A loop tyrosine, flanked by helices bearing both hydrophobic and charged side chains, marked the site on the target, an archaeal sulfurtransferase of the TusA family. All structures and binding outcomes here were computed predictions, not measurements.

Target sequence: MPDRGEGFPRPTKTLDCIGLYCPEPVFRTREEISMVQVGQVLEVLADDPAFESDMRSWAKHSGHEVLSVEKVDGKFRFLIRRIM

Starting antibody Fv: VH: QVQLQQPGAELVKPGTSMKLSCKASGYTFTSHYMHWVKQRPGQGLEWIGMIYPDVGIAKYNENFKSKATLTVDKSSSTAYMQFSSLTSEDSAVYYCVRLYFDVLNGDAYFDYWGQGTTLTVSS VL: DIVLTQSPASLAVSLGQRATISCRASESVTSAGVSLLHWYQQKPGQPPKLLIFRGSILQSGIPVRFSGSGSRTDFTLTINPVEADDVATYYCHQARSSPTTFGSGTKLEIK

This is the structural model for those sequences.
Amino acid sequence: MPDRGEGFPRPTKTLDCIGLYCPEPVFRTREEISMVQVGQVLEVLADDPAFESDMRSWAKHSGHEVLSVEKVDGKFRFLIRRIM
Amino acid sequence: QVQLQQPGAELVKPGTSMKLSCKASGYTFTSHYMHWVKQRPGQGLEWIGMIYPDVGIAKYNENFKSKATLTVDKSSSTAYMQFSSLTSEDSAVYYCVRLYFDVLNGDAYFDYWGQGTTLTVSS
Amino acid sequence: DIVLTQSPASLAVSLGQRATISCRASESVTSAGVSLLHWYQQKPGQPPKLLIFRGSILQSGIPVRFSGSGSRTDFTLTINPVEADDVATYYCHQARSSPTTFGSGTKLEIK
Repeated sequence: MPDRGEGFPRPTKTLDCIGLYCPEPVFRTREEISMVQVGQVLEVLADDPAFESDMRSWAKHSGHEVLSVEKVDGKFRFLIRRIM
Repeated sequence: QVQLQQPGAELVKPGTSMKLSCKASGYTFTSHYMHWVKQRPGQGLEWIGMIYPDVGIAKYNENFKSKATLTVDKSSSTAYMQFSSLTSEDSAVYYCVRLYFDVLNGDAYFDYWGQGTTLTVSS
Repeated sequence: DIVLTQSPASLAVSLGQRATISCRASESVTSAGVSLLHWYQQKPGQPPKLLIFRGSILQSGIPVRFSGSGSRTDFTLTINPVEADDVATYYCHQARSSPTTFGSGTKLEIK
């Protein structure tokens, strides 16, 4: 995956879900993406082991764009762009 | 078809450690979180923790971090909860329970419960 | 932690009448229009059984005399009409915020 933000837009907002677990990280992301403008980027941090697959499934269904996913020491950094 | 099999009862002495098992069948074991819930006689339900079997990573209720360790054996589709140093306060029924989760529908609930293991800690 | 307060702690209802059980959450358990609040029935000597999920949706195989309503912080389980088979303890459960928590339970008896 791309490194930390090089070649990507800077996120407008960061949602910190470290320590939280399914379903909370993905549901908080669903809430928060509606609070950024279309075209803006939300950064989501999480360490829930299912987070990557949950987020990719949700983003695909909702039509939002996953720009990057980085995983270091069991922690994810997701950059997702609001499309609608 | 989905089944979570637990031993019915275990009798142990204080100060020992004990490993409770939960054998899953009828579904893909690695694709669902397994949770554990404690219920003392005549009392309510208390969440202990959960484990994601695919990678074996667990998360715990703060009240149980020093008491319980959750593990899985993927080859036998079995989840385990190990106790450290049992006391009479650990006497309870312990349930394993599957989380049903569907991100598209927003489902996140406990759909299948084991029958529970009644643990009695007695000197 | 989200505290779920159930009321009443127990109730006795005549056969054929309506039973109403309340669950109040210390903060919203509704996220993006989805209520992560569920109801379980537990009969003596048995594990809990899912009745209603997402506040109002009836689990497969559960009689239509069970219904759920509410959103955000205030939820209600209704049993109408009450039958003898409904003698049990009922628990609400939230999966919105870690740690997941249960209500203290409501024991239903037939009078």

Numbering runs sequentially along each chain. Initially, the heavy chain covered the target's Y21, C22, P23 and P49 and reached W58 and H61, while the light chain met the target's Y21, E24, F27 and E31. Each step was compared with the baseline, the best design up to that point, and only improvements were carried forward.

Step 1 made three heavy-chain mutations: Y to K at position 33, Y to F at 52 and K to N at 59. According to the model, they likely diminished binding. Heavy-chain K33 formed a salt bridge with target D54, but position 59 lost its bridge to target D47, and packing against target P49 thinned.

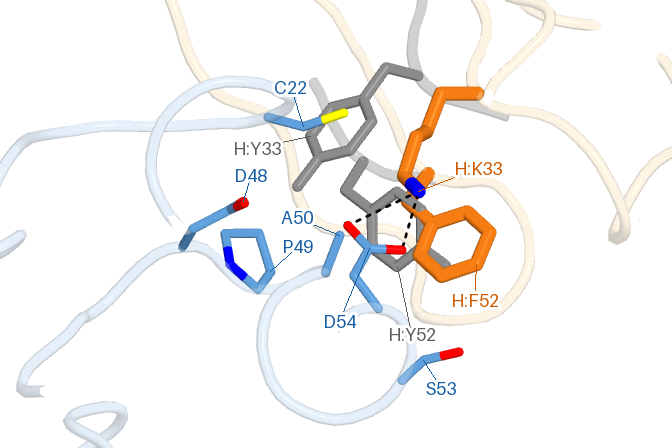
Heavy-chain Y to K at 33 and Y to F at 52, old side chains gray and new orange, with target D48, P49 and D54 in blue. Each close-up shows one of several predicted models, with close polar atoms joined by dashes; some don't hold up in repeat predictions, and the text doesn't count them.

Step 2 changed heavy-chain L to I at position 104. Our model estimated that this boosted binding, and the variant became the baseline. Both isomers rested against target H61, so the contacts did not explain the gain.

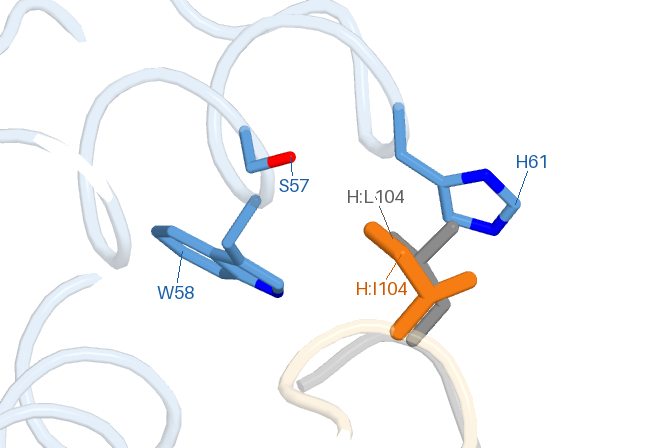
Heavy-chain L to I at 104, beside target S57, W58 and H61.

Step 3 combined heavy-chain H to T at position 35 and I to H at 104 with light-chain S to Y at 31 and S to L at 98. The predicted hold on the target was far looser, and the antibody could not be placed reliably. The serines had hydrogen-bonded to target E31 and E24, and bulkier replacements may have disrupted that arrangement.

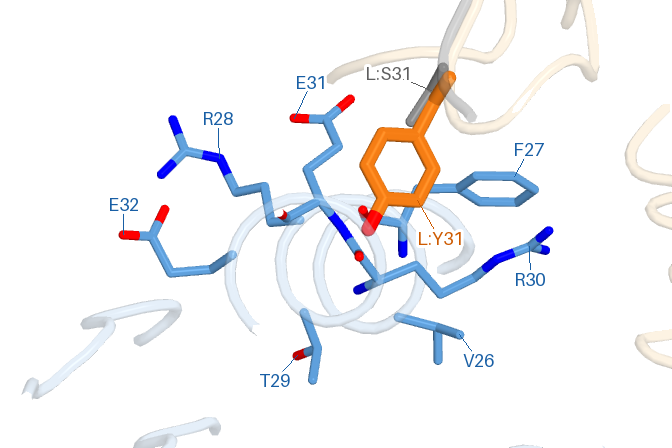
Light-chain S to Y at 31, overlaid on the earlier pose near target F27, R30 and E31.

Step 4 changed heavy-chain V to K at position 103, with a predicted loss in complex formation. The lysine paired with target D54 but gave up the valine's packing on target V26 and W58. In this background, the salt bridge apparently did not repay the lost hydrophobic contact.

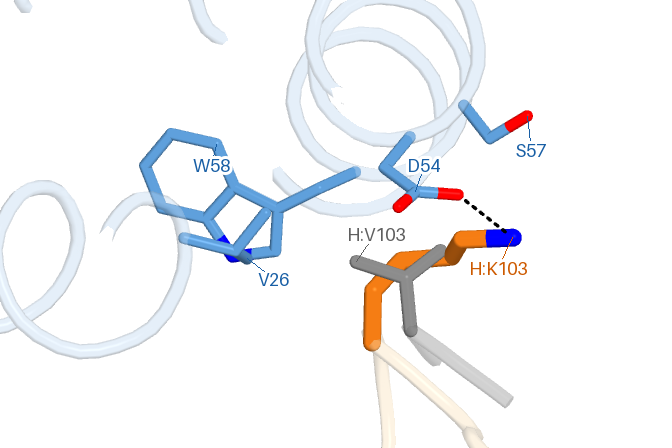
Heavy-chain V to K at 103, among target V26, D54, S57 and W58.

Step 5 introduced heavy-chain F to S at position 101 and A to D at 108, plus light-chain S to D at 31 and S to K at 98. As modelled, this variant probably bound far worse. Heavy-chain S101 could not reproduce the phenyl ring's packing on target C22, P23 and D54, and both light-chain positions lost their hydrogen bonds to the target's glutamates.

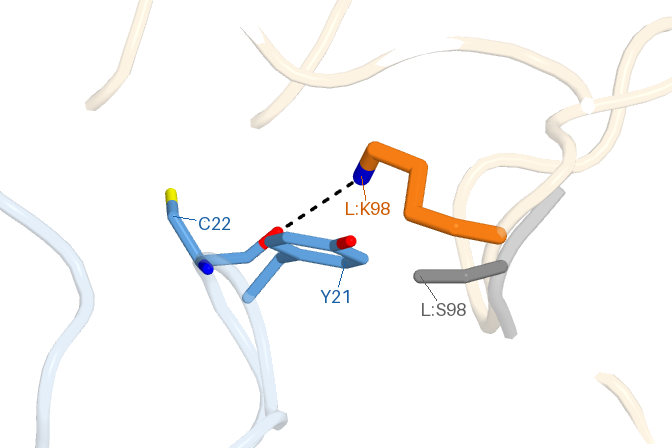
Light-chain S to K at 98 near target Y21 and C22, with the old binder overlaid on the new pose.

Step 6 changed heavy-chain V to T at position 55 and G to L at 106, and light-chain A to L at 32. The model indicated that binding was likely enhanced, and all three entered the baseline. Where small residues had only grazed the surface, heavy-chain L106 now lay against target F27 and R30, and light-chain L32 against target R30 and E31. Filling this space plausibly helped, since even charged side chains offer nonpolar stems. Heavy-chain T55 kept the contact with target P49.

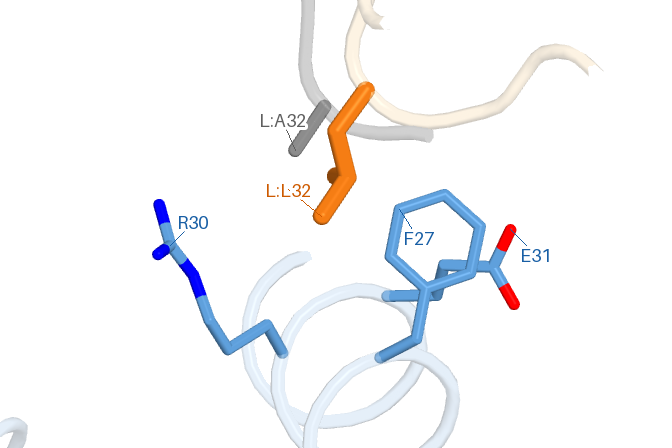
Light-chain A to L at 32, beside target F27, R30 and E31.

Step 7 paired heavy-chain I to E at position 104 with light-chain A to I at 95 and T to L at 100. Our model estimated that binding was diminished. Heavy-chain E104 hydrogen-bonded to target H61 but left target W58, which the isoleucine touched in this baseline. Light-chain I95 reached target P23, while position 100 lost its backbone hydrogen bond to target Y21.

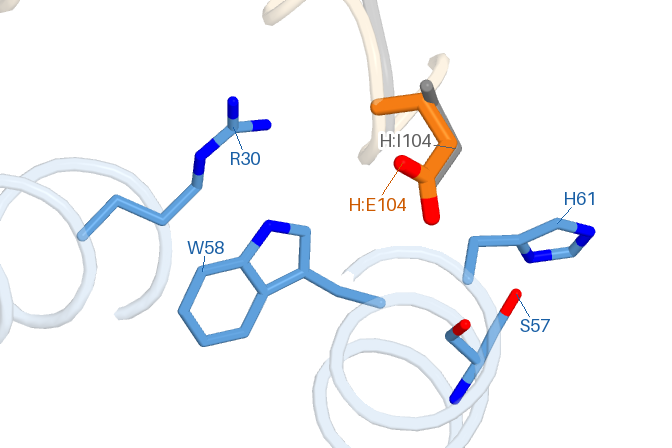
Heavy-chain I to E at 104, near target R30, W58 and H61.

Step 8 made heavy-chain M to A at position 50 and V to I at 103, with light-chain S to Y at 31 and L to V at 36. The computed grip was much looser. Heavy-chain A50 fell short of target Y21, and I103 no longer met target D54. Light-chain Y31 traded the hydrogen bond to target E31 for one to the backbone of target F27, a residue that light-chain V36 now touched. No single cause could be isolated.

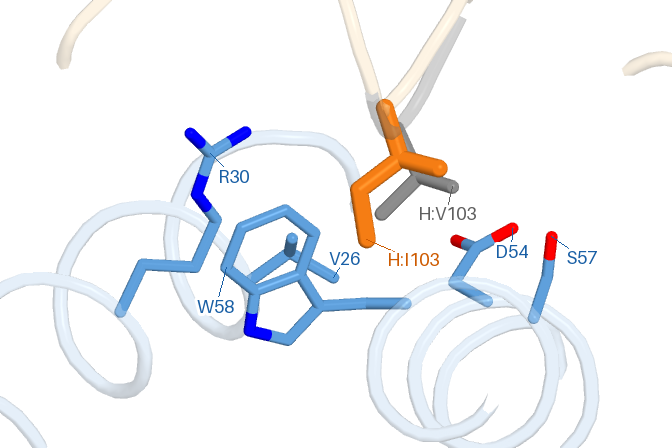
Heavy-chain V to I at 103, among target V26, R30, D54 and W58.

Step 9 changed heavy-chain L to D at position 106, and light-chain S to A at 31 and T to S at 100. The predicted consequence for complex formation was a loss. Heavy-chain D106 formed a salt bridge with target R30 in place of packing on target F27 and R30. Light-chain A31 lacked the hydroxyl to bond with target E31, whereas light-chain S100 preserved the backbone bond to target Y21.

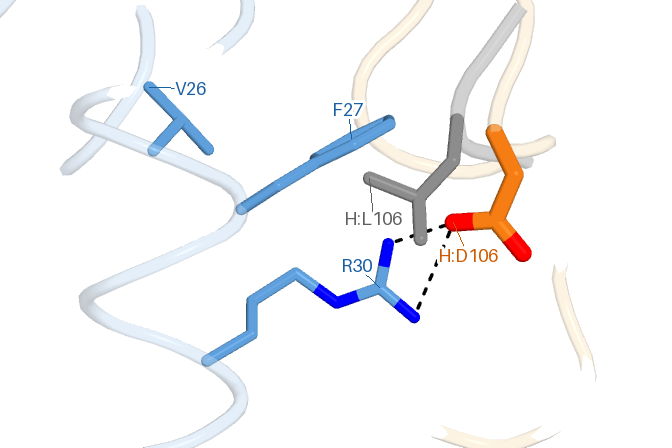
Heavy-chain L to D at 106, beside target V26, F27 and R30.

Step 10 combined heavy-chain I to L at position 104 with light-chain L to Y at 32, S to I at 98 and P to I at 99. The variant was expected to bind far worse, and no dependable complex emerged. Light-chain S98 had hydrogen-bonded to target E24 and the Y21 backbone, so removing its hydroxyl along with the adjacent proline may have unsettled that loop.

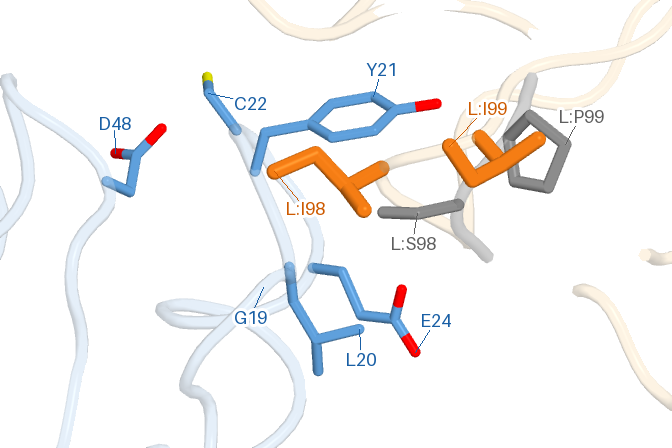
Light-chain S to I at 98 and P to I at 99, overlaid on the earlier pose near target L20, Y21 and E24.

Step 11 introduced heavy-chain I to T at position 57 and V to K at 103, with light-chain V to I at 34 and P to Y at 99. By the model's account, these likely enhanced binding, and all four joined the baseline. Light-chain I34 gained packing on target F27 and R30, while light-chain Y99 made no lasting contact. Heavy-chain T57 stayed on target P49. Heavy-chain K103 bridged to target D54 and, unlike in step 4, retained target W58. Either its new surroundings suited it or the other mutations offset its cost.

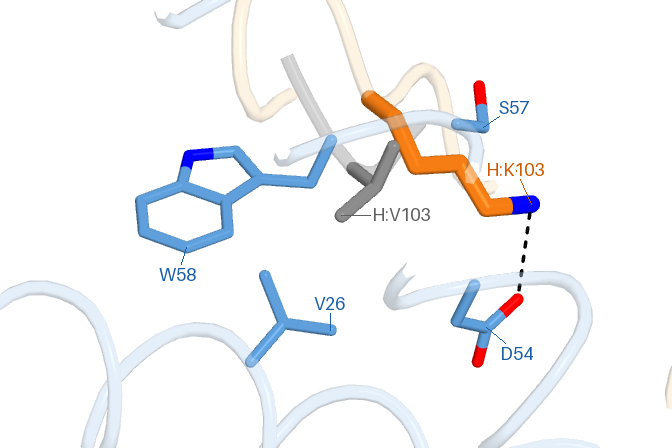
Heavy-chain V to K at 103, with target V26, D54, S57 and W58.

Step 12 changed heavy-chain K to T at position 59, which our model estimated left binding about the same. Threonine still touched target Y21 but lost the hydrogen bond to the target's G19 backbone, suggesting that this bond contributed little. The lysine stayed.

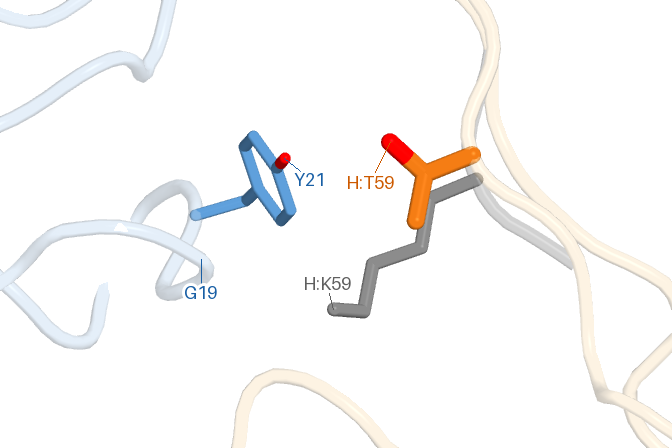
Heavy-chain K to T at 59, beside target G19 and Y21.

Step 13 made heavy-chain T to Y at position 55 and L to A at 106, with light-chain L to F at 32 and S to T at 98. The modelled hold was looser. Heavy-chain A106 and light-chain F32 both lost contact with target R30, a plausible cause. Heavy-chain Y55 remained on target P49, and light-chain T98 kept the serine's hydrogen bonds.

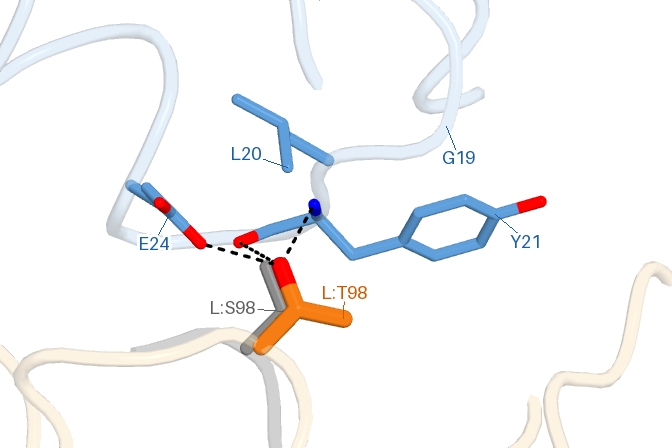
Light-chain S to T at 98, near target L20, Y21 and E24.

Step 14 changed light-chain L to M at position 36, for a computed loss in complex formation. Methionine still met target F27, but light-chain I34 lost that contact and light-chain L32 came away from target E31. The branched leucine may have supported the neighbouring packing better.

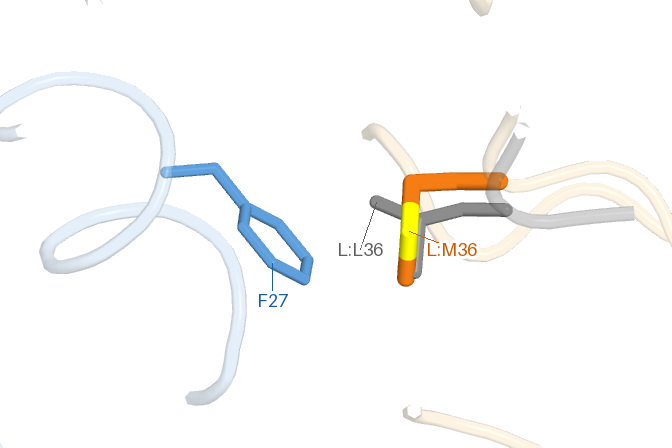
Light-chain L to M at 36, beside target F27.

Step 15 changed heavy-chain T to S at position 57. The variant was predicted to bind about equally and was not adopted. Both residues lay against target P49, so the threonine's methyl group appeared dispensable.

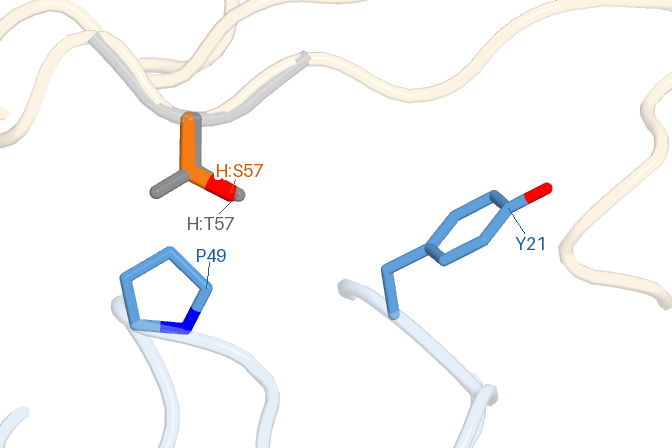
Heavy-chain T to S at 57, near target Y21 and P49.

Step 16 combined heavy-chain Y to R at position 52 and T to S at 57 with light-chain L to V at 36 and R to T at 96. The model suggested that binding was likely much diminished. Heavy-chain R52 gained a salt bridge to target D54 but left target P49, and light-chain T96 lost the bridge to target E31. Heavy-chain S57, neutral on its own, and light-chain V36 kept their contacts.

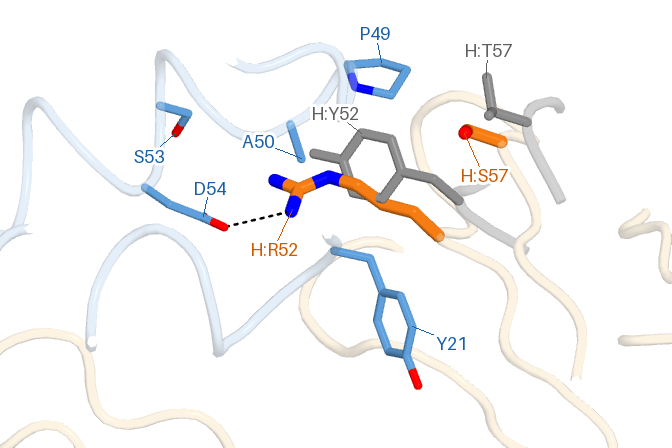
Heavy-chain Y to R at 52 and T to S at 57, near target P49, A50 and D54.

Step 17 changed light-chain S to N at position 97. Our model estimated essentially no change in binding, and the serine stayed. Serine only brushed target E24, and asparagine only brushed target E24 and R28, consistent with a peripheral position.

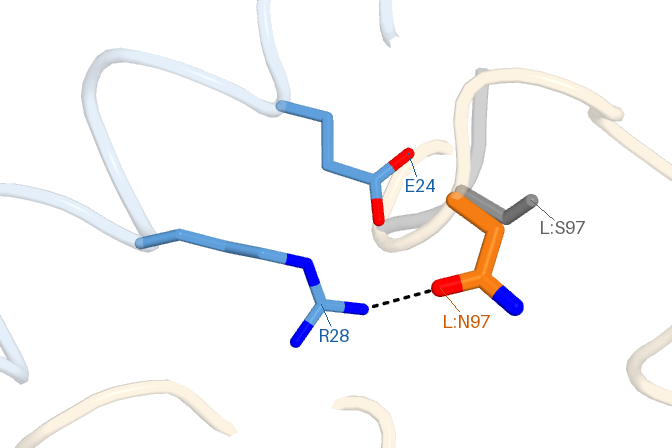
Light-chain S to N at 97, beside target E24 and R28.

The best design came from step 11 and was predicted to bind far better than the starting antibody. It carried heavy-chain T55, T57, K103, I104 and L106, and light-chain L32, I34 and Y99.

Final design: VH: QVQLQQPGAELVKPGTSMKLSCKASGYTFTSHYMHWVKQRPGQGLEWIGMIYPDTGTAKYNENFKSKATLTVDKSSSTAYMQFSSLTSEDSAVYYCVRLYFDKINLDAYFDYWGQGTTLTVSS VL: DIVLTQSPASLAVSLGQRATISCRASESVTSLGISLLHWYQQKPGQPPKLLIFRGSILQSGIPVRFSGSGSRTDFTLTINPVEADDVATYYCHQARSSYTTFGSGTKLEIK

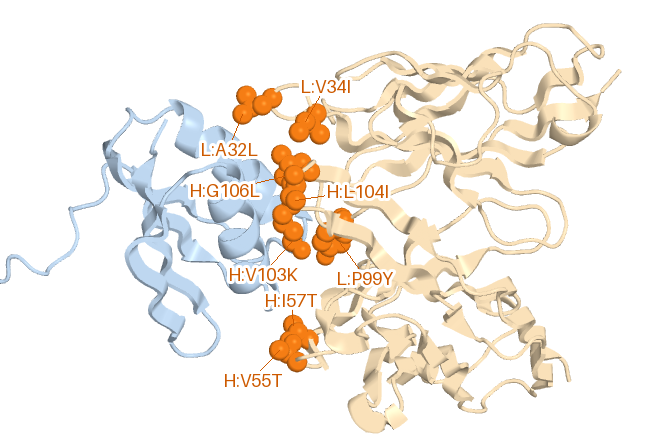
The final complex, with the target pale blue, the binder pale orange and side chains that differ from the start as orange spheres.

Overall, the predictions favored branched aliphatic side chains around the target's F27 and R30, at heavy-chain 106 and light-chain 32, 34 and 36, and isoleucine at heavy-chain 104 against target H61. They favored keeping the large heavy-chain residues Y33, M50, Y52 and F101 over the target's Y21 to P23, P49 and A50. The target's E24 and E31 were best met by small hydroxyl residues at light-chain 98 and 31 and by arginine at light-chain 96. Most of these preferences were inferred from grouped mutations, although single mutations showed some latitude at heavy-chain 57 and 59 and light-chain 97.

The predictions argued against putting bulky residues at light-chain 31 and 98, shrinking heavy-chain 50, 101 or 106, or giving up hydrophobic packing for a salt bridge. Lysine at heavy-chain 103 appeared in an improved design only when it reached the target's D54 while staying against W58.